Side-chain changes in a nanobody designed against a DUF86 domain-containing protein

Target, a DUF86 domain-containing protein from Sulfolobaceae: MVFWDNYRLVELGTKVSLEEFINNKELKEKVKRGIRGLYEDVINEVERCIGKRDEEAIWDLAKSGKISPNNIQEFLDIISMAKNIDKIDDIILYGMLVRIMEDLEELYINLKC

Starting nanobody, numbered sequentially rather than by an antibody scheme: EVQLVESGGGVVQPGGSLRLSCAASGFTFRKYFMSWVRQAPGKGPEWVSSIFAFNGSTLYADSVKGRFTISRDNSKNTLYLQMNSLRPEDTALYYCAKERPLGPLDYDYSSQGTLVTVSS

Folding the sequences together gives this model.
Amino acid sequence: MVFWDNYRLVELGTKVSLEEFINNKELKEKVKRGIRGLYEDVINEVERCIGKRDEEAIWDLAKSGKISPNNIQEFLDIISMAKNIDKIDDIILYGMLVRIMEDLEELYINLKC
Amino acid sequence: EVQLVESGGGVVQPGGSLRLSCAASGFTFRKYFMSWVRQAPGKGPEWVSSIFAFNGSTLYADSVKGRFTISRDNSKNTLYLQMNSLRPEDTALYYCAKERPLGPLDYDYSSQGTLVTVSS
């Protein structure tokens, strides 16, 4: 189960303190690899289902009820973060982990085609 | 729509205390790390403090460490800043910010802030 393997990589970051996360390069790289994999797993499934990916897909998913309109910006922020994963500040990355996991899991589960 | 409404500012003497509040709505508050930022007259924005969503860890700028305490109440969608031992250089407009993924000072908010004036 590729999606859940990537999910568990990201989850590793939520099990340590900020200080431990910042100072553990191997853990940070595992978490970043997990985020890239989660994003690709979800976006590939979105593209298969609706023929669009990335930002354009988010608007269509909201219109079709697959995501709440209240969450559009949350998903756009995740797309931006995933595209810039190697440039993101470690403190910001750590602070976003649970939101990334929960939002991508929700989209993945609710995407039925 | 995201809304952040700050309150609790005022005029205090040096050495005094204030507690700021930030009421949040329009997003899932518990999922976001939150920050306080201040802007002194004639200066750019300065990050003050952050609190993380999932483990309650906090960070402080060196200029406020030991004097300020950030906290949150997820059941009330409210962020707090307890400011003790206030100094004239703490005079600023204080505002809270929802996290932003693209930069340390790239905040997604539309608030007026709350003014803190520390003077004799």
């Amino acid at each position: 189960m590729v999606f859940w393997d990537n999910y568990r990589l990201v989850e590793l970051g939520t099990k340590v303190s900020l200080e431990e996360f910042i100072n553990n390069k191997e853990l940070k790289e595992k978490v970043k690899r997990g985020i890239r994999g989660l994003y690709e797993d979800v976006i590939n499934e979105v593209e298969r289902c609706i023929g669009k990916r990335d930002e354009e897909a988010i608007w269509d998913l909201a219109k079709s009820g697959k995501i709440s309109p209240n969450n559009i910006q949350e998903f756009l922020d995740i797309i931006s973060m995933a595209k810039n994963i190697d440039k993101i500040d470690d403190i910001i990355l750590y602070g976003m982990l649970v939101r990334i996991m929960e939002d991508l899991e929700e989209l993945y589960i609710n995407l039925k085609c | 729509e995201v809304q952040l409404v700050e309150s609790g500012g005022g005029v205090v003497q040096p050495g005094g205390s204030l507690r700021l509040s930030c009421a949040a709505s329009g997003f899932t508050f518990r999922k976001y790390f939150m920050s306080w930022v201040r802007q002194a007259p004639g200066k750019g924005p300065e990050w003050v403090s952050s609190i993380f969503a999932f483990n309650g860890s906090t960070l402080y700028a060196d200029s406020v460490k030991g004097r300020f305490t950030i906290s949150r109440d997820n059941s009330k969608n409210t962020l707090y800043l307890q400011m003790n031992s206030l100094r004239p250089e703490d005079t600023a407009l204080y505002y809270c910010a929802k996290e932003r993924p693209l930069g340390p000072l790239d905040y997604d908010y539309s608030s007026q802030g709350t003014l803190v004036t520390v003077s004799s």

All structures and outcomes below were computed, and none was confirmed by experiment.

The first candidate changed binder phenylalanine 33, which lay against target Ile92 and Gly95, to histidine. The prediction was that this change would compromise binding, so the starting design remained the reference. The candidate could not be placed reliably on the target, which left no contacts to explain the loss.

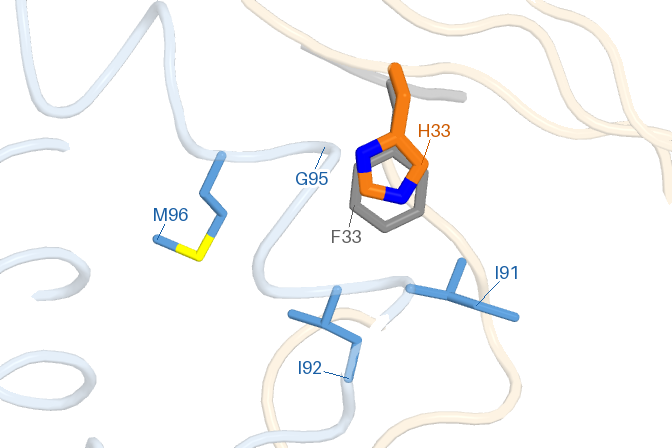
Binder phenylalanine 33 to histidine, with the old side chain in gray, the new one in orange and target Ile91, Ile92, Gly95 and Met96 in blue. Only one of the repeated predictions is pictured each time, with dashes for its possible hydrogen bonds; some don't hold up in repeat predictions, and the text doesn't count them.

The next candidate combined lysine 31 to arginine with phenylalanine 33 to valine. Binder Lys31 had touched target Arg99 and Glu102 and formed a salt bridge with Asp103, while Phe33 covered Ile92 and Gly95. The pair neither helped nor hurt predicted binding and was not kept. Arg31 added salt bridges to target Glu102 and Glu106, whereas Val33 retained only Gly95. A gain and a loss may have cancelled, or neither change mattered much.

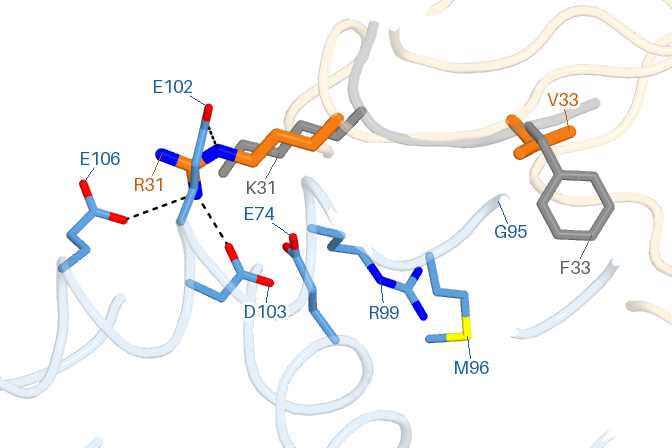
Binder lysine 31 to arginine and phenylalanine 33 to valine, with target Gly95, Arg99, Glu102, Asp103 and Glu106.

Tyrosine 32 to arginine came with aspartate 108 to threonine. Binder Tyr32 had rested against target Glu74 and Arg99, hydrogen bonding to the former, and Asp108 had no lasting contact. Introduced into the reference, the changes produced a loss in modelled binding and were dropped. No dependable structure emerged. An arginine beside target Arg99 might be repelled, but the two changes were not separated.

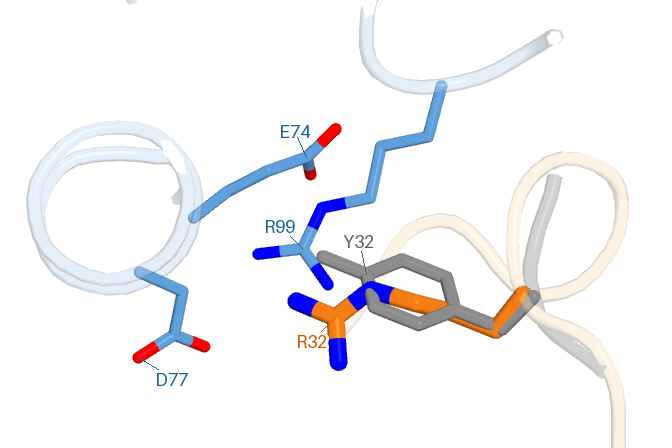
Binder tyrosine 32 to arginine, with target Glu74, Asp77 and Arg99.

Glutamate 99 to aspartate and leucine 102 to alanine shortened two binder side chains. Glu99 had formed a salt bridge with target Arg99, and Leu102 had touched target Asn84. The candidate was classed as neutral for predicted affinity, and the reference stood. Asp99 preserved the bridge while Ala102 lost contact, suggesting that the shorter acid sufficed and that the leucine contributed little.

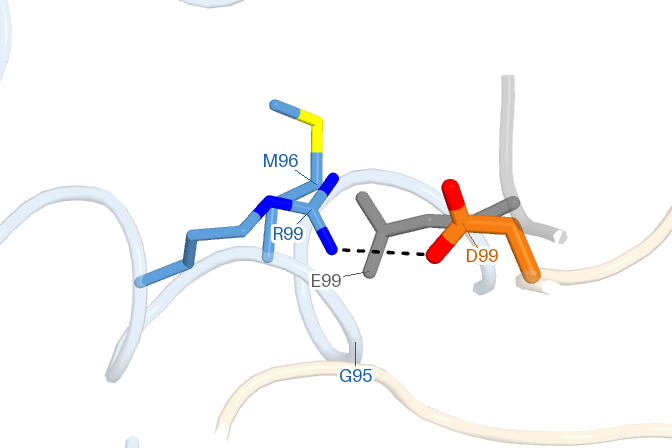
Binder glutamate 99 to aspartate, with target Gly95, Met96 and Arg99.

Asparagine 55 to methionine replaced a binder residue that hydrogen bonded to target Tyr94. This form was predicted to perform on a par with the reference and was not adopted. The nanobody shifted, and Met55 settled against target Lys15 and Val16. The new packing may have made up for the lost hydrogen bond.

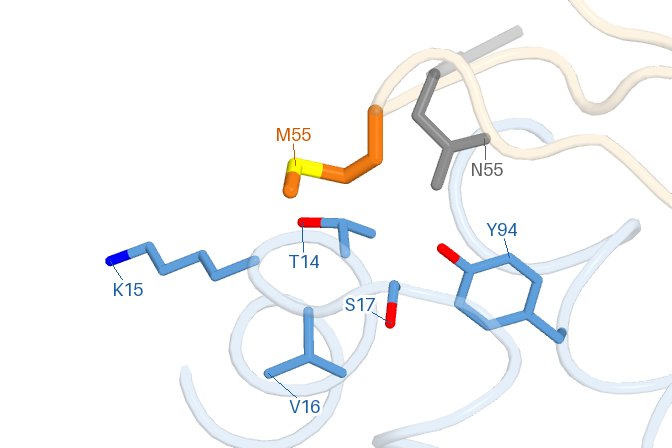
Binder asparagine 55 to methionine, with target Lys15, Val16 and Tyr94.

Threonine 28 to arginine altered a binder position that only grazed target Glu74. Predicted binding improved, and this candidate became the reference. Arg28 lay against target Asn71 and formed salt bridges with Glu74, Asp103 and Glu106. Binder Lys31 also gained bridges to Glu74 and Glu106, although binder Arg30 lost its bridge to Glu102. The long, positive side chain probably helped by reaching an acidic patch that threonine could hardly engage.

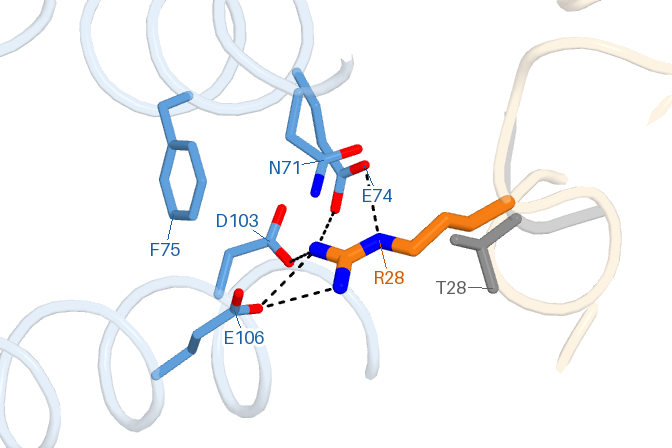
Binder threonine 28 to arginine, with target Asn71, Glu74, Asp103 and Glu106.

Arginine 100 to lysine kept the charge of a binder residue in marginal contact with target Ile92. The modelling indicated that binding would be unaffected, so Arg100 stayed. Lys100 merely brushed target Ile91 and Ile92, and binder Arg30 regained its bridge to Glu102. With so little contact at position 100, either basic residue apparently served.

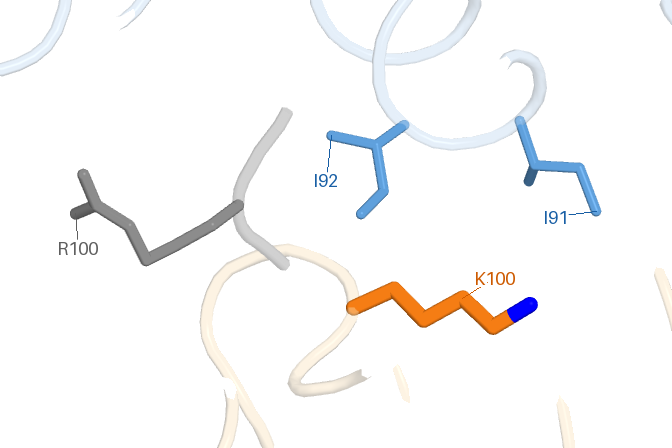
Binder arginine 100 to lysine, with the old binder overlaid on the new pose beside target Ile91 and Ile92.

Arginine 28 to asparagine was paired with tyrosine 109 to histidine. Binder Arg28 had engaged target Asn71, Glu74, Asp103 and Glu106, while Tyr109 scarcely reached Gln73. The pair hurt predicted binding severely and was rejected. The modelling gave no trustworthy arrangement of the complex. Removal of the Arg28 salt bridges was the likelier cause, though a contribution from His109 could not be excluded.

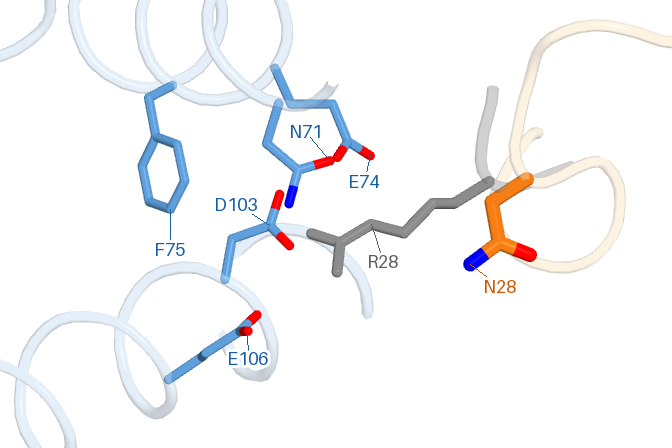
Binder arginine 28 to asparagine, with target Asn71, Glu74, Asp103 and Glu106.

Another candidate carried tyrosine 32 to tryptophan and asparagine 55 to lysine. In the reference, binder Tyr32 leaned on target Glu74 and Arg99, and Asn55 hydrogen bonded to Tyr94. Together the changes lowered computed binding, and neither was retained. Trp32 kept the tyrosine's neighbours and added target Asp77, while Lys55 bonded to the backbone of target Thr14 instead of Tyr94. These contacts did not clearly account for the decline.

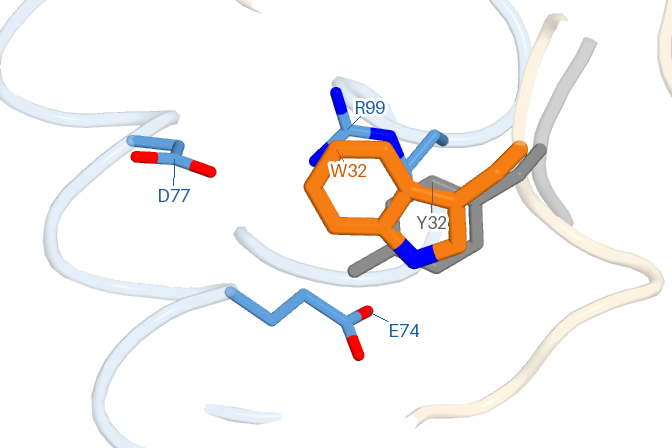
Binder tyrosine 32 to tryptophan, with target Glu74, Asp77 and Arg99.

Lysine 31 to arginine was then tried with phenylalanine 54 to glutamine. Binder Lys31 had touched target Arg99 and bridged to Glu74, Glu102, Asp103 and Glu106, and Phe54 had sat against Thr14, Tyr94 and Val98. The candidate was classed as strongly enhancing predicted affinity and became the reference.

Arg31 had the same partners as the lysine. Gln54 kept the ring's neighbours and added a hydrogen bond to the backbone of target Tyr94. Elsewhere in the binder, Arg30 recovered target Glu102, Ala53 met Val98, and Asn55 moved its hydrogen bond from Tyr94 to the Val16 backbone. An amide that could both pack and bond was a plausible source of the gain, but this pair alone could not establish that.

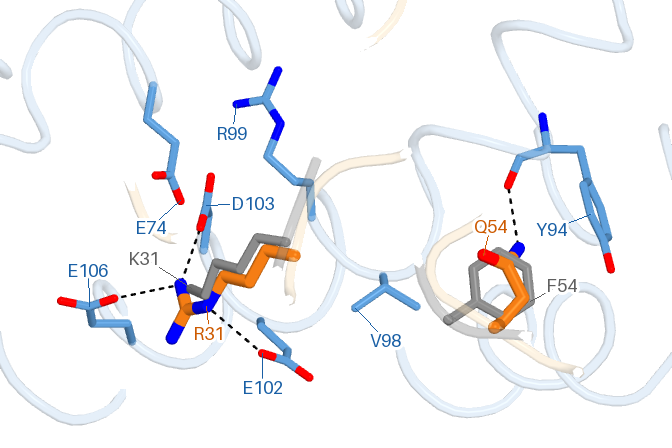
Binder lysine 31 to arginine and phenylalanine 54 to glutamine, with target Glu74, Tyr94, Val98, Glu102, Asp103 and Glu106.

Arginine 31 to lysine, on its own, reverted the binder residue lying against target Arg99 and the acidic patch. This form was predicted to bind about as well as the reference, which kept Arg31. Lys31 made the same salt bridges, so charge seemed to matter more than the group carrying it. The result also pointed to Gln54 as the main source of the preceding gain.

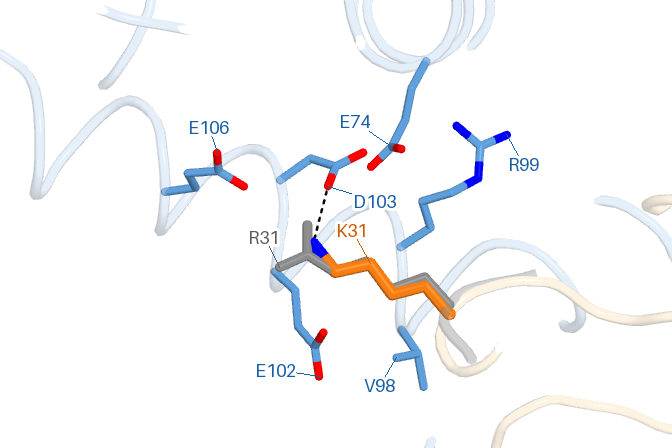
Binder arginine 31 to lysine, with target Glu74, Arg99, Glu102, Asp103 and Glu106.

Glutamine 54 to histidine came with leucine 105 to glycine. Binder Gln54 had contacted target Thr14, Tyr94 and Val98 and bonded to the Tyr94 backbone, whereas Leu105 had no consistent partner. Expected binding deteriorated, and the reference was unchanged. His54 still hydrogen bonded to Tyr94, but no longer to its backbone. Binder Asn55 lost its bond to target Val16, and binder Ser57 lost its bond and packing with Tyr94. Histidine may have unsettled this loop, although a flexible glycine at 105 could have acted indirectly.

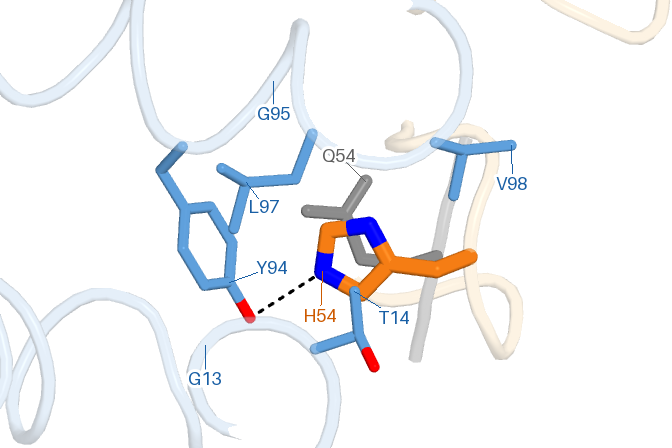
Binder glutamine 54 to histidine, with target Thr14, Tyr94 and Val98.

Leucine 105 to tyrosine put an aromatic ring at a binder position with no stable hold on the target. The prediction was that binding would stay much the same, and Leu105 was kept. Tyr105 found no lasting partner either, presumably because it lay outside the working interface.

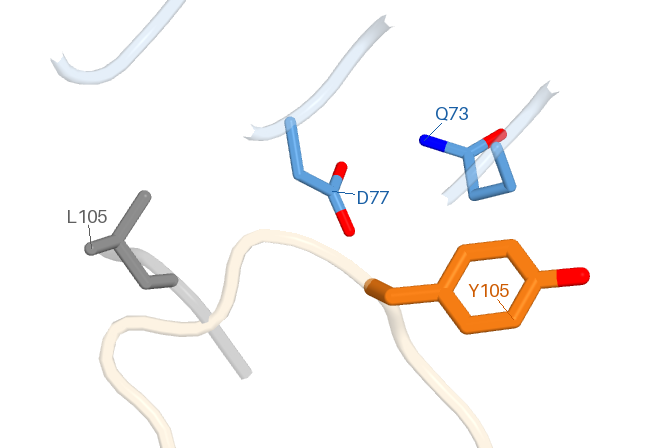
Binder leucine 105 to tyrosine, with the old binder overlaid on the new pose beside target Gln73 and Asp77.

Arginine 28 to valine and arginine 31 to leucine made two binder positions hydrophobic. Both arginines had bridged to target Glu74, Asp103 and Glu106, and Arg31 also to Glu102. The changes greatly hurt modelled binding and were discarded. Val28 made no sustained contact, and Leu31 still touched target Arg99 and Glu102 but could form no salt bridges. New contacts from binder Pro101 to target Asp77 and Met96 did not compensate. The acidic patch appeared to need positive charge, with packing a poor substitute.

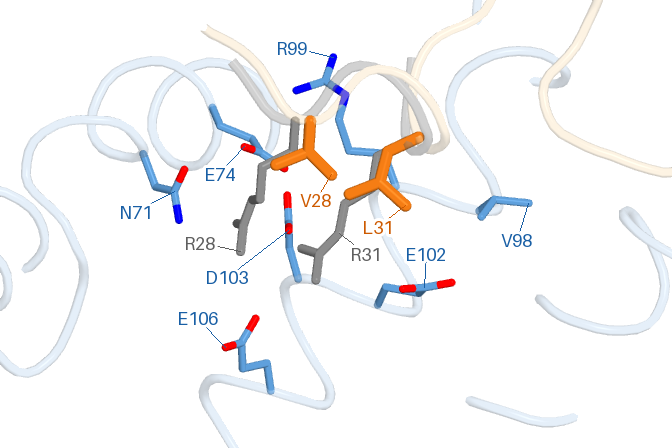
Binder arginine 28 to valine and arginine 31 to leucine, with target Asn71, Glu74, Arg99, Glu102, Asp103 and Glu106.

Tyrosine 32 to glutamine was combined with serine 57 to phenylalanine. Binder Tyr32 had hydrogen bonded to target Glu74 and lain against it and Arg99, while Ser57 touched and bonded to Tyr94. This form performed worse than the reference in the prediction and was set aside. Gln32 bonded to target Arg99, and Phe57 spread across Leu18, Ile91, Tyr94 and Gly95. The nanobody moved, and its Arg31 lost target Glu74, Arg99 and Asp103. The extra hydrophobic contact may have come at the expense of charge pairing, though neither change could be blamed alone.

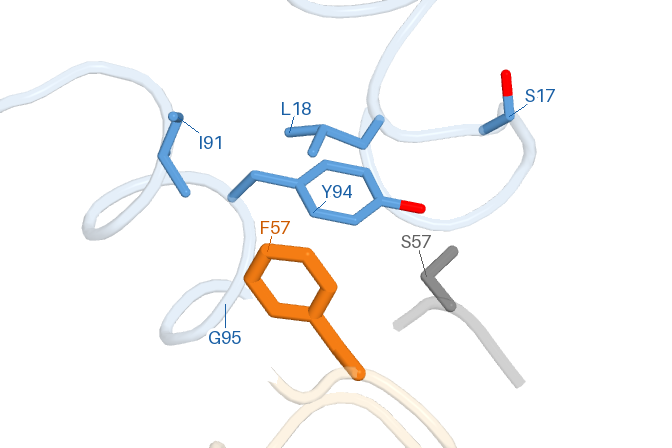
Binder serine 57 to phenylalanine, with target Leu18, Ile91, Tyr94 and Gly95.

Phenylalanine 33 to aspartate was tried with alanine 53 to proline. Binder Phe33 had covered target Ile92 and Gly95, and Ala53 had touched Val98. Predicted binding improved, and both changes were carried forward. Asp33 gave up Ile92, kept Gly95 and formed a salt bridge with target Arg99, to which binder Arg31 added a backbone hydrogen bond. Pro53 remained against Val98. The new charge pair, a stiffer loop or both could have been responsible.

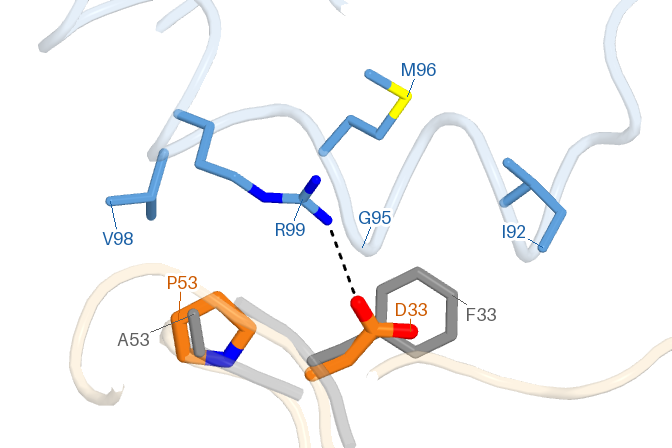
Binder phenylalanine 33 to aspartate and alanine 53 to proline, with target Ile92, Gly95, Val98 and Arg99.

That candidate was the best overall, with a confidently modelled interface and far better predicted binding than the start. It differed from the start by Arg28, Arg31, Asp33, Pro53 and Gln54, and its sequence was: EVQLVESGGGVVQPGGSLRLSCAASGFRFRRYDMSWVRQAPGKGPEWVSSIFPQNGSTLYADSVKGRFTISRDNSKNTLYLQMNSLRPEDTALYYCAKERPLGPLDYDYSSQGTLVTVSS

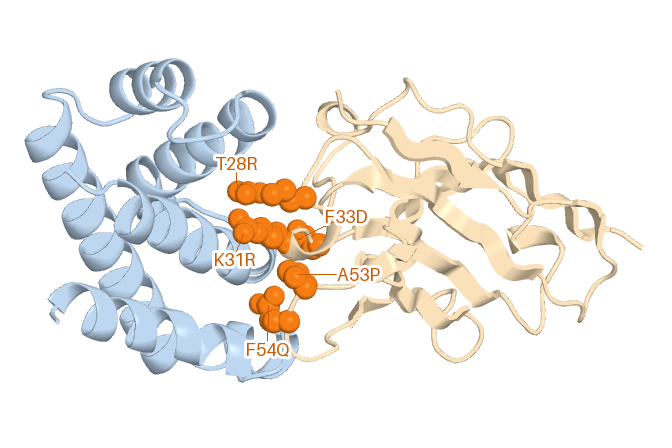
The whole final complex, with the target in pale blue, the binder in pale orange and the side chains that differ from the start as orange spheres.

The predictions favored long, positive side chains at binder positions 28 and 31, facing target Glu74, Glu102, Asp103 and Glu106. Arginine suited 28, and either arginine or lysine suited 31. Around target Arg99, they favored binder Tyr32 for packing, either acid at binder position 99, and Asp33 together with Pro53. At target Tyr94, they favored binder Gln54 and its backbone hydrogen bond, with Ser57 alongside and Phe52 covering target Leu18 and Ile91. Changes at binder positions 100, 102 and 105 offered no predicted gain.

Above all, the predictions argued against removing the positive charge that faced the acidic patch. They also disfavored histidine at binder position 33. On the weaker evidence of paired changes, they cautioned against histidine at 54, a bulky ring at 57 and each replacement tried for Tyr32.